The target, an ASCH domain-containing protein from Chloroflexus: MQLSPQLWQQIIAATQSQPTWHERLSRWYHTQSNPTIHLVILREPYLSRILSGQKRIESRFAHDRRPPFGRVAVGDILLLKGAGGPLAGLALATEVISRPLSAGEIHEIRRAYEHDLAIADPDFWSAHATARYVTLVWIDDVWPLPPLPLPRRDRRGWVIVQR

The starting binder, a nanobody numbered sequentially along its chain: EVQLVESGGGLVQPGGSLRLSCAASGFSVSSKTLAWFRQAPGKEREGVSGIFILFGDIYYADSVKGRFTISSDNAKNTVYLQMNSLRPEDTAVYYCARLLSWDGDSIEDGGAAYWGKGTLVTVSS

Folding the sequences together gives this model.
């Protein structure tokens, strides 16, 4: 997936009040080097909980090895977007677990990480009970953006971004 | 503040045993991946063993497999390395670290953080 140069300039300009993020994105944009940038599609309340710092881990469960499984590295940049909504924030991936799941192991994930996952859906764990793969991404250095329209259909929940 | 403190190093004869301890603070060992590394004089630091306690995933380097055992005591928030049948080539400073990304396979220095200061193990007659 590629974002337009105009959108990149809007994202970078929106970080002017945060020098660390502004320098990080400006450097990435001009050097085309690591890290990888990810577009992360989130429903409420999870987007708001990430932006507030309540949700510290983002999880993705799947029956196959689709992204983000095996595709996220420590230091990667996350573009946080509301499902059907605008780009709303930035974050860093600071720790990553990507792992196949055996039967019953999802209960260990729940026991260990439920608080930091900040799960709001009462059926969340039962809905993922038969998942075969998990990716857990620790999120930090969160910076809210003013809403920036991204005119795309949200057909995937996680997309690797090209310049 | 995340900290890891190694202990249990010392001088031991070939064929002897030692148990190293890595006491963790600032996080629960049961929800994280921890590893032992070692660095012999004049050599690069190498991964020895790793553990993801939550799932029971364990890795051993080929050079120590069958002789070393990694384990944990979650109540003490501590990870151990039991070293048996020690050889002179096991002489090194042993470090504990937390892995920020690990696939259950080989352990690389570049994926580790929060390094302890190390504990010296000397295997000598």
């Amino acid at each position: 997936m590629q974002l337009s140069p105009q959108l990149w300039q809007q994202i970078i300009a929106a970080t002017q009040s945060q020098p660390t993020w502004h320098e990080r994105l400006s450097r990435w944009y001009h050097t085309q080097s690591n890290p990888t940038i990810h577009l992360v599609i989130l429903r409420e309340p999870y987007l708001s909980r990430i932006l507030s710092g309540q949700k510290r881990i983002e999880s993705r469960f799947a029956h196959d090895r689709r992204p983000p499984f095996g595709r996220v590295a420590v230091g990667d940049i996350l573009l946080l977007k509301g499902a059907g909504g605008p780009l709303a924030g930035l974050a860093l991936a600071t720790e990553v677990i990507s792992r196949p799941l055996s039967a019953g192991e999802i209960h260990e994930i729940r026991r260990a990480y439920e608080h930091d996952l900040a799960i709001a859906d009462p059926d969340f764990w039962s809905a993922h009970a038969t998942a075969r793969y998990v990716t857990l991404v620790w999120i930090d250095d969160v910076w809210p953006l003013p809403p920036l329209p991204l005119p795309r259909r949200d057909r995937r929940g996680w997309v690797i971004v090209q310049r | 503040e995340v900290q890891l403190v190694e202990s249990g190093g010392g001088l031991v004869q070939p064929g002897g045993s030692l148990r190293l301890s890595c006491a963790a603070s600032g996080f629960s060992v049961s929800s994280k991946t921890l590893a032992w590394f070692r660095q012999a004089p004049g050599k690069e630091r190498e991964g020895v063993s790793g553990i993801f306690i939550l799932f029971g995933d364990i890795y051993y380097a080929d050079s120590v497999k069958g002789r070393f055992t990694i384990s944990s005591d979650n109540a003490k928030n501590t990870v151990y390395l039991q070293m048996n049948s020690l050889r002179p080539e096991d002489t090194a400073v042993y470090y504990c670290a937390r892995l920020l990304s690990w696939d259950g396979d080989s352990i690389e220095d570049g994926g580790a953080a929060y390094w302890g200061k190390g504990t010296l193990v000397t295997v000598s007659s």

The site joins a target strand, running through E95, V96, I97 and R99, with a helix carrying E105, E108, I109, A112 and Y113. The binder's CDR3 meets the strand, while CDR1 and CDR2 reach both strand and helix. All structures and binding outcomes here are computed, and none is measured.

## Step 1: F55L

Binder F55 in CDR2 rests against target R99, E105 and I109. What happens when it shrinks to leucine?

F55L ranks better and becomes the current lead. The leucine keeps target R99 and E105 and trades I109 for E108, while binder D57 now also leans on R99. A smaller hydrophobic side chain may fit more easily between strand and helix.

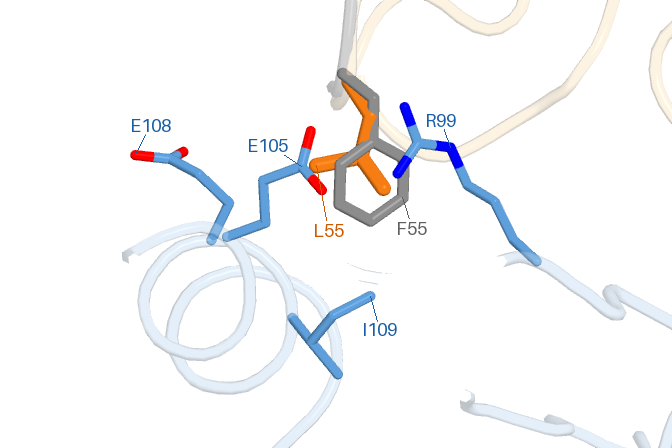
F55L, with the old side chain gray, the new one orange, and target R99, E105, E108 and I109 blue. These views use one predicted model apiece and draw its polar contacts as dashes; only those that persist from model to model count as bonds in the text.

## Step 2: F52N

Can asparagine replace binder F52, a CDR2 ring lying on target I97 and R99?

The mutation is predicted to be very harmful, and no reliable binding pose emerges. A small polar amide probably cannot cover the nonpolar surface under the ring.

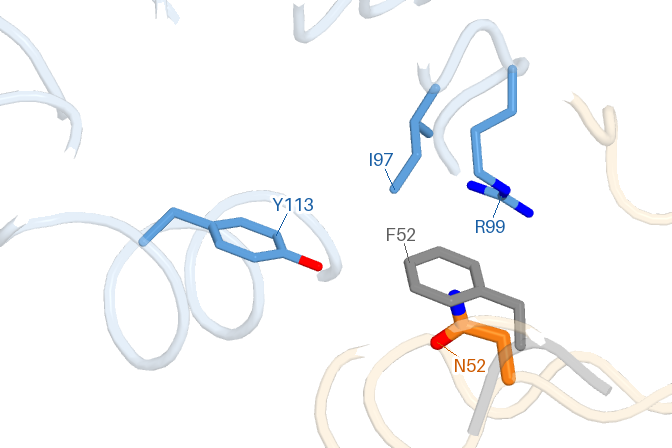
F52N beside target I97, R99 and Y113.

## Step 3: D57W

Binder D57 in CDR2 touches target R99 and forms a salt bridge with it. How does tryptophan fare there?

It ranks far worse, leaving the binder's placement uncertain. Lost charge pairing, added bulk or both could be responsible.

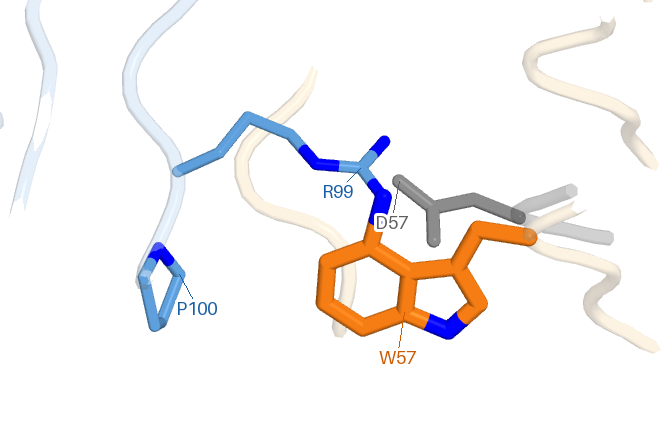
D57W with target R99 and P100.

## Step 4: T33I

What does isoleucine do in place of binder T33, a CDR1 residue with no lasting target contact?

T33I is computed to be favorable and joins the current lead. The new side chain reaches target I97, plausibly extending the hydrophobic patch around it. Elsewhere, binder S101 gains contact with target V96, and binder F52 loses target R99.

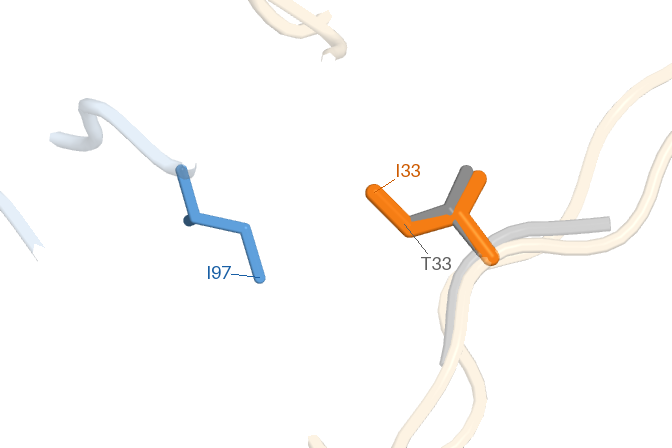
T33I next to target I97.

## Step 5: S101Y

Binder S101 in CDR3 sits against target V96. Does tyrosine change the picture?

S101Y ranks about the same and is not kept. The tyrosine still touches V96, and binder W102 gains backbone hydrogen bonds to target V96 and S98. The contacts do not explain why these bring no predicted gain.

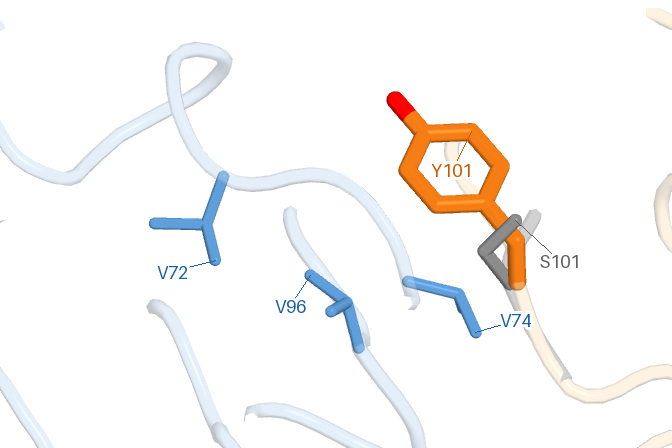
S101Y among target V72, V74 and V96.

## Step 6: L55Q

What if binder L55, nestled against target R99, E105 and E108, becomes glutamine?

This is predicted to destabilize the complex greatly, and no dependable pose is found. Although those target residues are charged, the leucine probably rests on their hydrocarbon stems, which would suit an amide poorly.

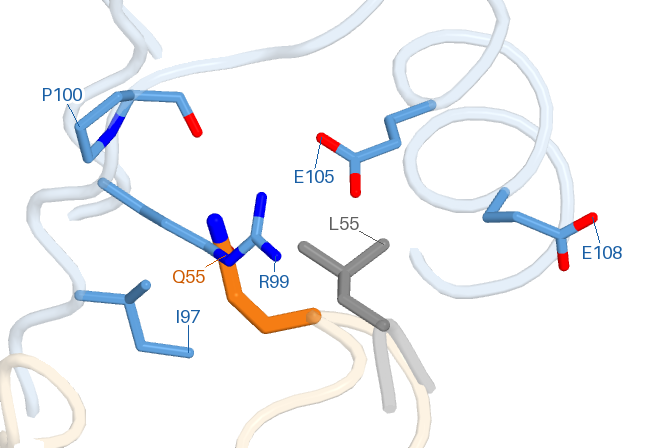
L55Q laid onto the earlier design's pose, with target I97, R99, P100, E105 and E108.

## Step 7: L54I

Binder L54 in CDR2 meets the target helix at E108, A112 and Y113. How does its isomer compare?

L54I ranks worse and is dropped. Isoleucine keeps target E108 and A112 but misses Y113. Binder S31 also stops resting on Y113, and binder L55 loses target E108. Branching nearer the backbone likely spoils the fit along the helix.

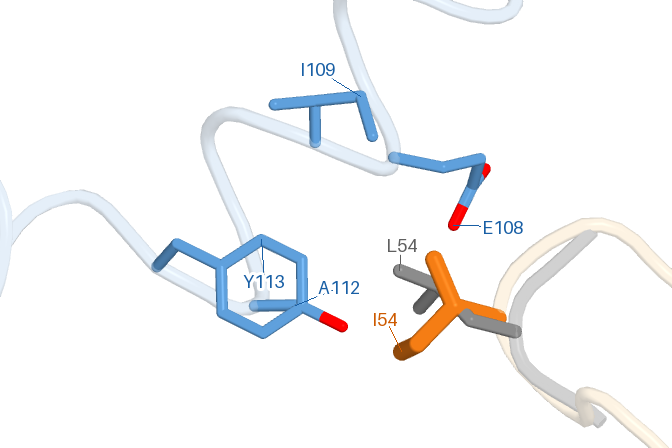
L54I facing target E108, I109, A112 and Y113.

## Step 8: D57S and S101D

Binder D57 pairs with target R99, and binder S101 touches target V96. What follows when D57S and S101D swap their side chains?

The pair is computed to be strongly unfavorable, with no trustworthy pose. Removing the salt bridge or placing a charge beside a valine could each be costly, but neither mutation is tested alone.

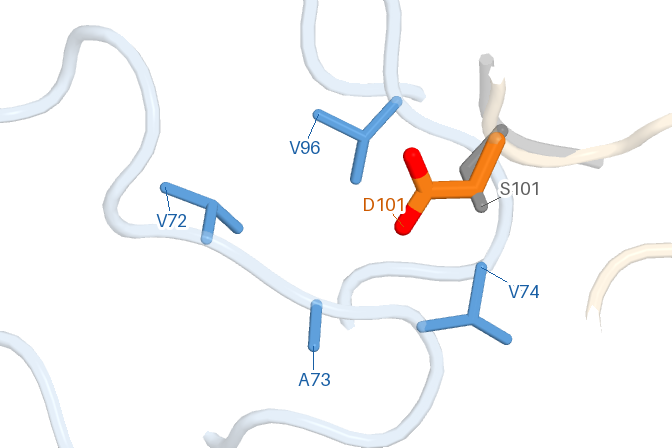
S101D near target V72, A73, V74 and V96.

## Step 9: L55V and L100I

Binder L55 contacts target R99, E105 and E108, while binder L100 in CDR3 touches target V74 and E95 and hydrogen-bonds to V96, backbone to backbone. What do L55V and L100I do together?

The design ranks far worse and cannot be placed with confidence. Both replacements branch close to the backbone and may fit poorly, though their effects cannot be separated.

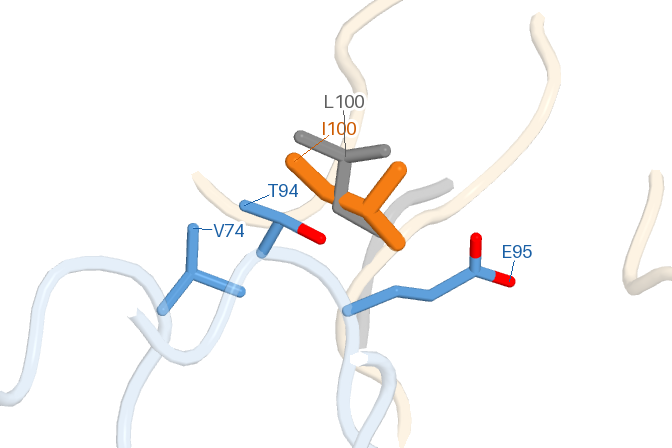
L100I with target V74, T94 and E95.

## Step 10: R98G

Binder R98 in CDR3 forms a salt bridge with target E95. What is the effect of glycine?

R98G is predicted to be very harmful. Glycine makes no lasting target contact, so the missing salt bridge is a likely cause, perhaps along with a looser CDR3.

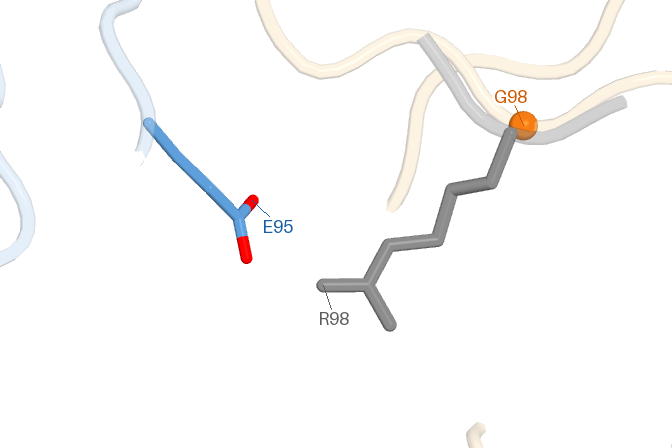
R98G opposite target E95.

## Step 11: L55Q and D57W

How do L55Q and D57W behave in combination, replacing the binder's leucine on target R99, E105 and E108 and its aspartate paired with R99?

Together they rank far worse, as each does alone. The pose is again unresolved, with no sign that either compensates for the other.

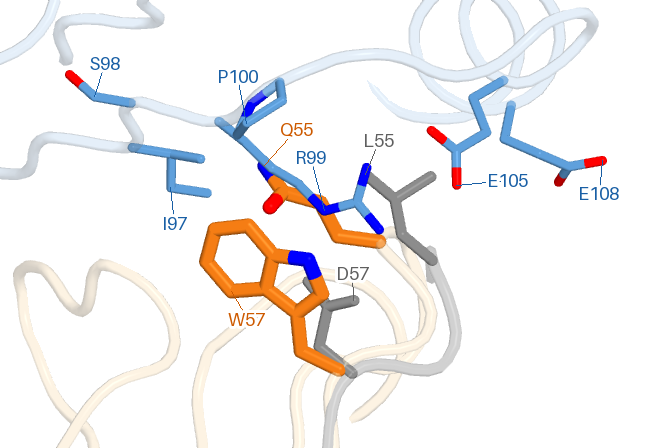
L55Q and D57W laid onto the earlier design's pose, near target I97, R99, E105 and E108.

## Step 12: L55W

What about tryptophan at binder L55, where leucine lies against target R99, E105 and E108?

L55W is computed to be highly unfavorable and yields no convincing pose. Since leucine also outranks phenylalanine and glutamine, the position seems to need a hydrophobic side chain of moderate size.

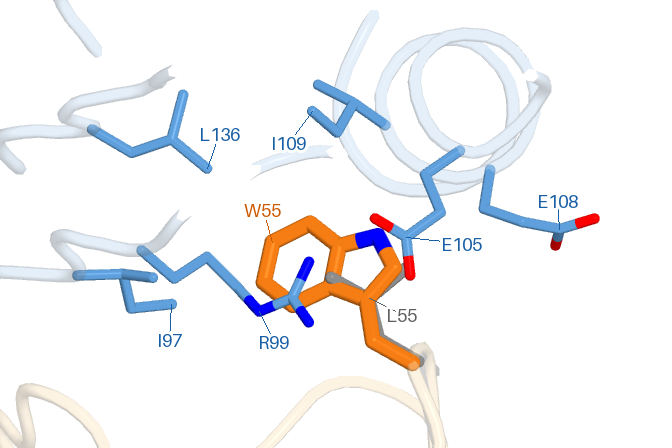
L55W amid target I97, R99, E105, E108, I109 and L136.

## Step 13: L54Y

Binder L54 covers target E108, A112 and Y113. How does tyrosine do on this surface?

It is predicted to destabilize the complex severely, and the binder finds no settled position. The ring may be too large, which together with L54I suggests that leucine's shape matters here.

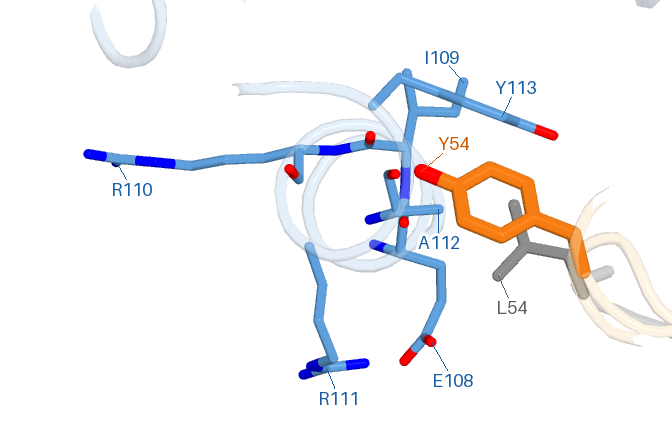
L54Y laid onto the earlier design's pose, along target E108 through Y113.

## Step 14: L99V and G111N

Neither L99 nor G111 in the binder's CDR3 steadily touches the target. Do L99V and G111N make a difference?

The pair is predicted to be harmless, ranking about level with the current lead, and is not carried forward. Both positions stay off the interface, which may explain the tolerance, although binder S31 and S101 lose their packing against target Y113 and V96, respectively.

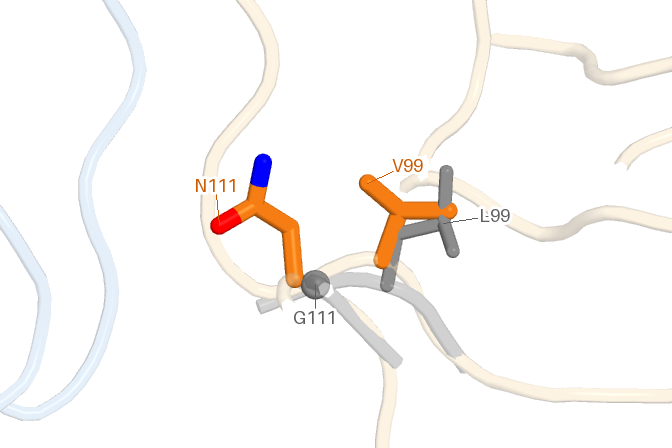
L99V and G111N, with no target residue close enough to draw.

## Step 15: S101Y and D103N

In CDR3, binder S101 rests on target V96, and binder D103 grazes target S98. What comes of combining S101Y with D103N?

The combination ranks better and becomes the current lead. Binder Y101 only brushes target V72, A73, V74 and V96, and binder N103 still grazes target S98. Between them, binder W102 gains backbone hydrogen bonds to target V96 and S98 and settles against I97, while binder L100 loses target V74.

S101Y alone gives those hydrogen bonds without a better rank, so D103N appears to matter, at least alongside the tyrosine. Removing its charge may help W102 lie against the strand.

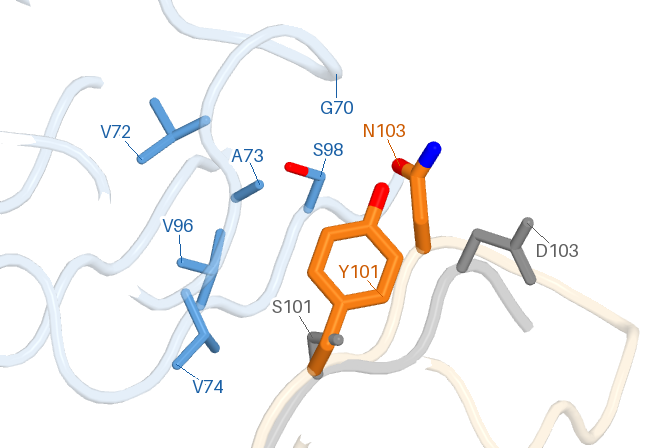
S101Y and D103N with target G70, V72, A73, V74, V96 and S98.

## The resulting design

The best design overall carries T33I, F55L, S101Y and D103N, and it ranks far better than the start, with a confidently predicted interface.

Its sequence: EVQLVESGGGLVQPGGSLRLSCAASGFSVSSKILAWFRQAPGKEREGVSGIFILLGDIYYADSVKGRFTISSDNAKNTVYLQMNSLRPEDTAVYYCARLLYWNGDSIEDGGAAYWGKGTLVTVSS

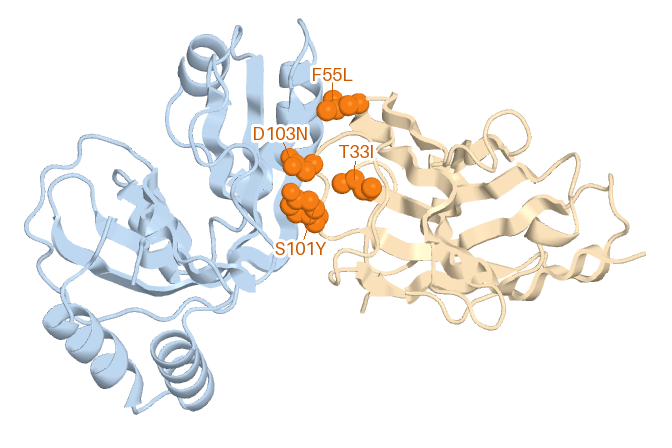
The final complex, with the target pale blue, the binder pale orange and side chains that differ from the start as orange spheres.

What does this target want from a binder?

The predictions favor hydrophobic cover for target I97, supplied by binder I33, F52 and W102, and leucines at binder positions 54 and 55 against the helix. They also favor matched charges, with binder D57 facing target R99 and binder R98 and K32 facing target E95. Binder L100 and W102 hydrogen-bond to the strand's backbone, binder S31 bonds to target Y113, and binder A112 touches target V74, though S31, K32, W102 and A112 are never varied. Binder Y101 is favored when paired with N103.

The predictions argue against a small polar residue at binder position 52, isoleucine or tyrosine at 54, polar or very bulky side chains at 55, and replacements that give up the salt bridges at 57 or 98.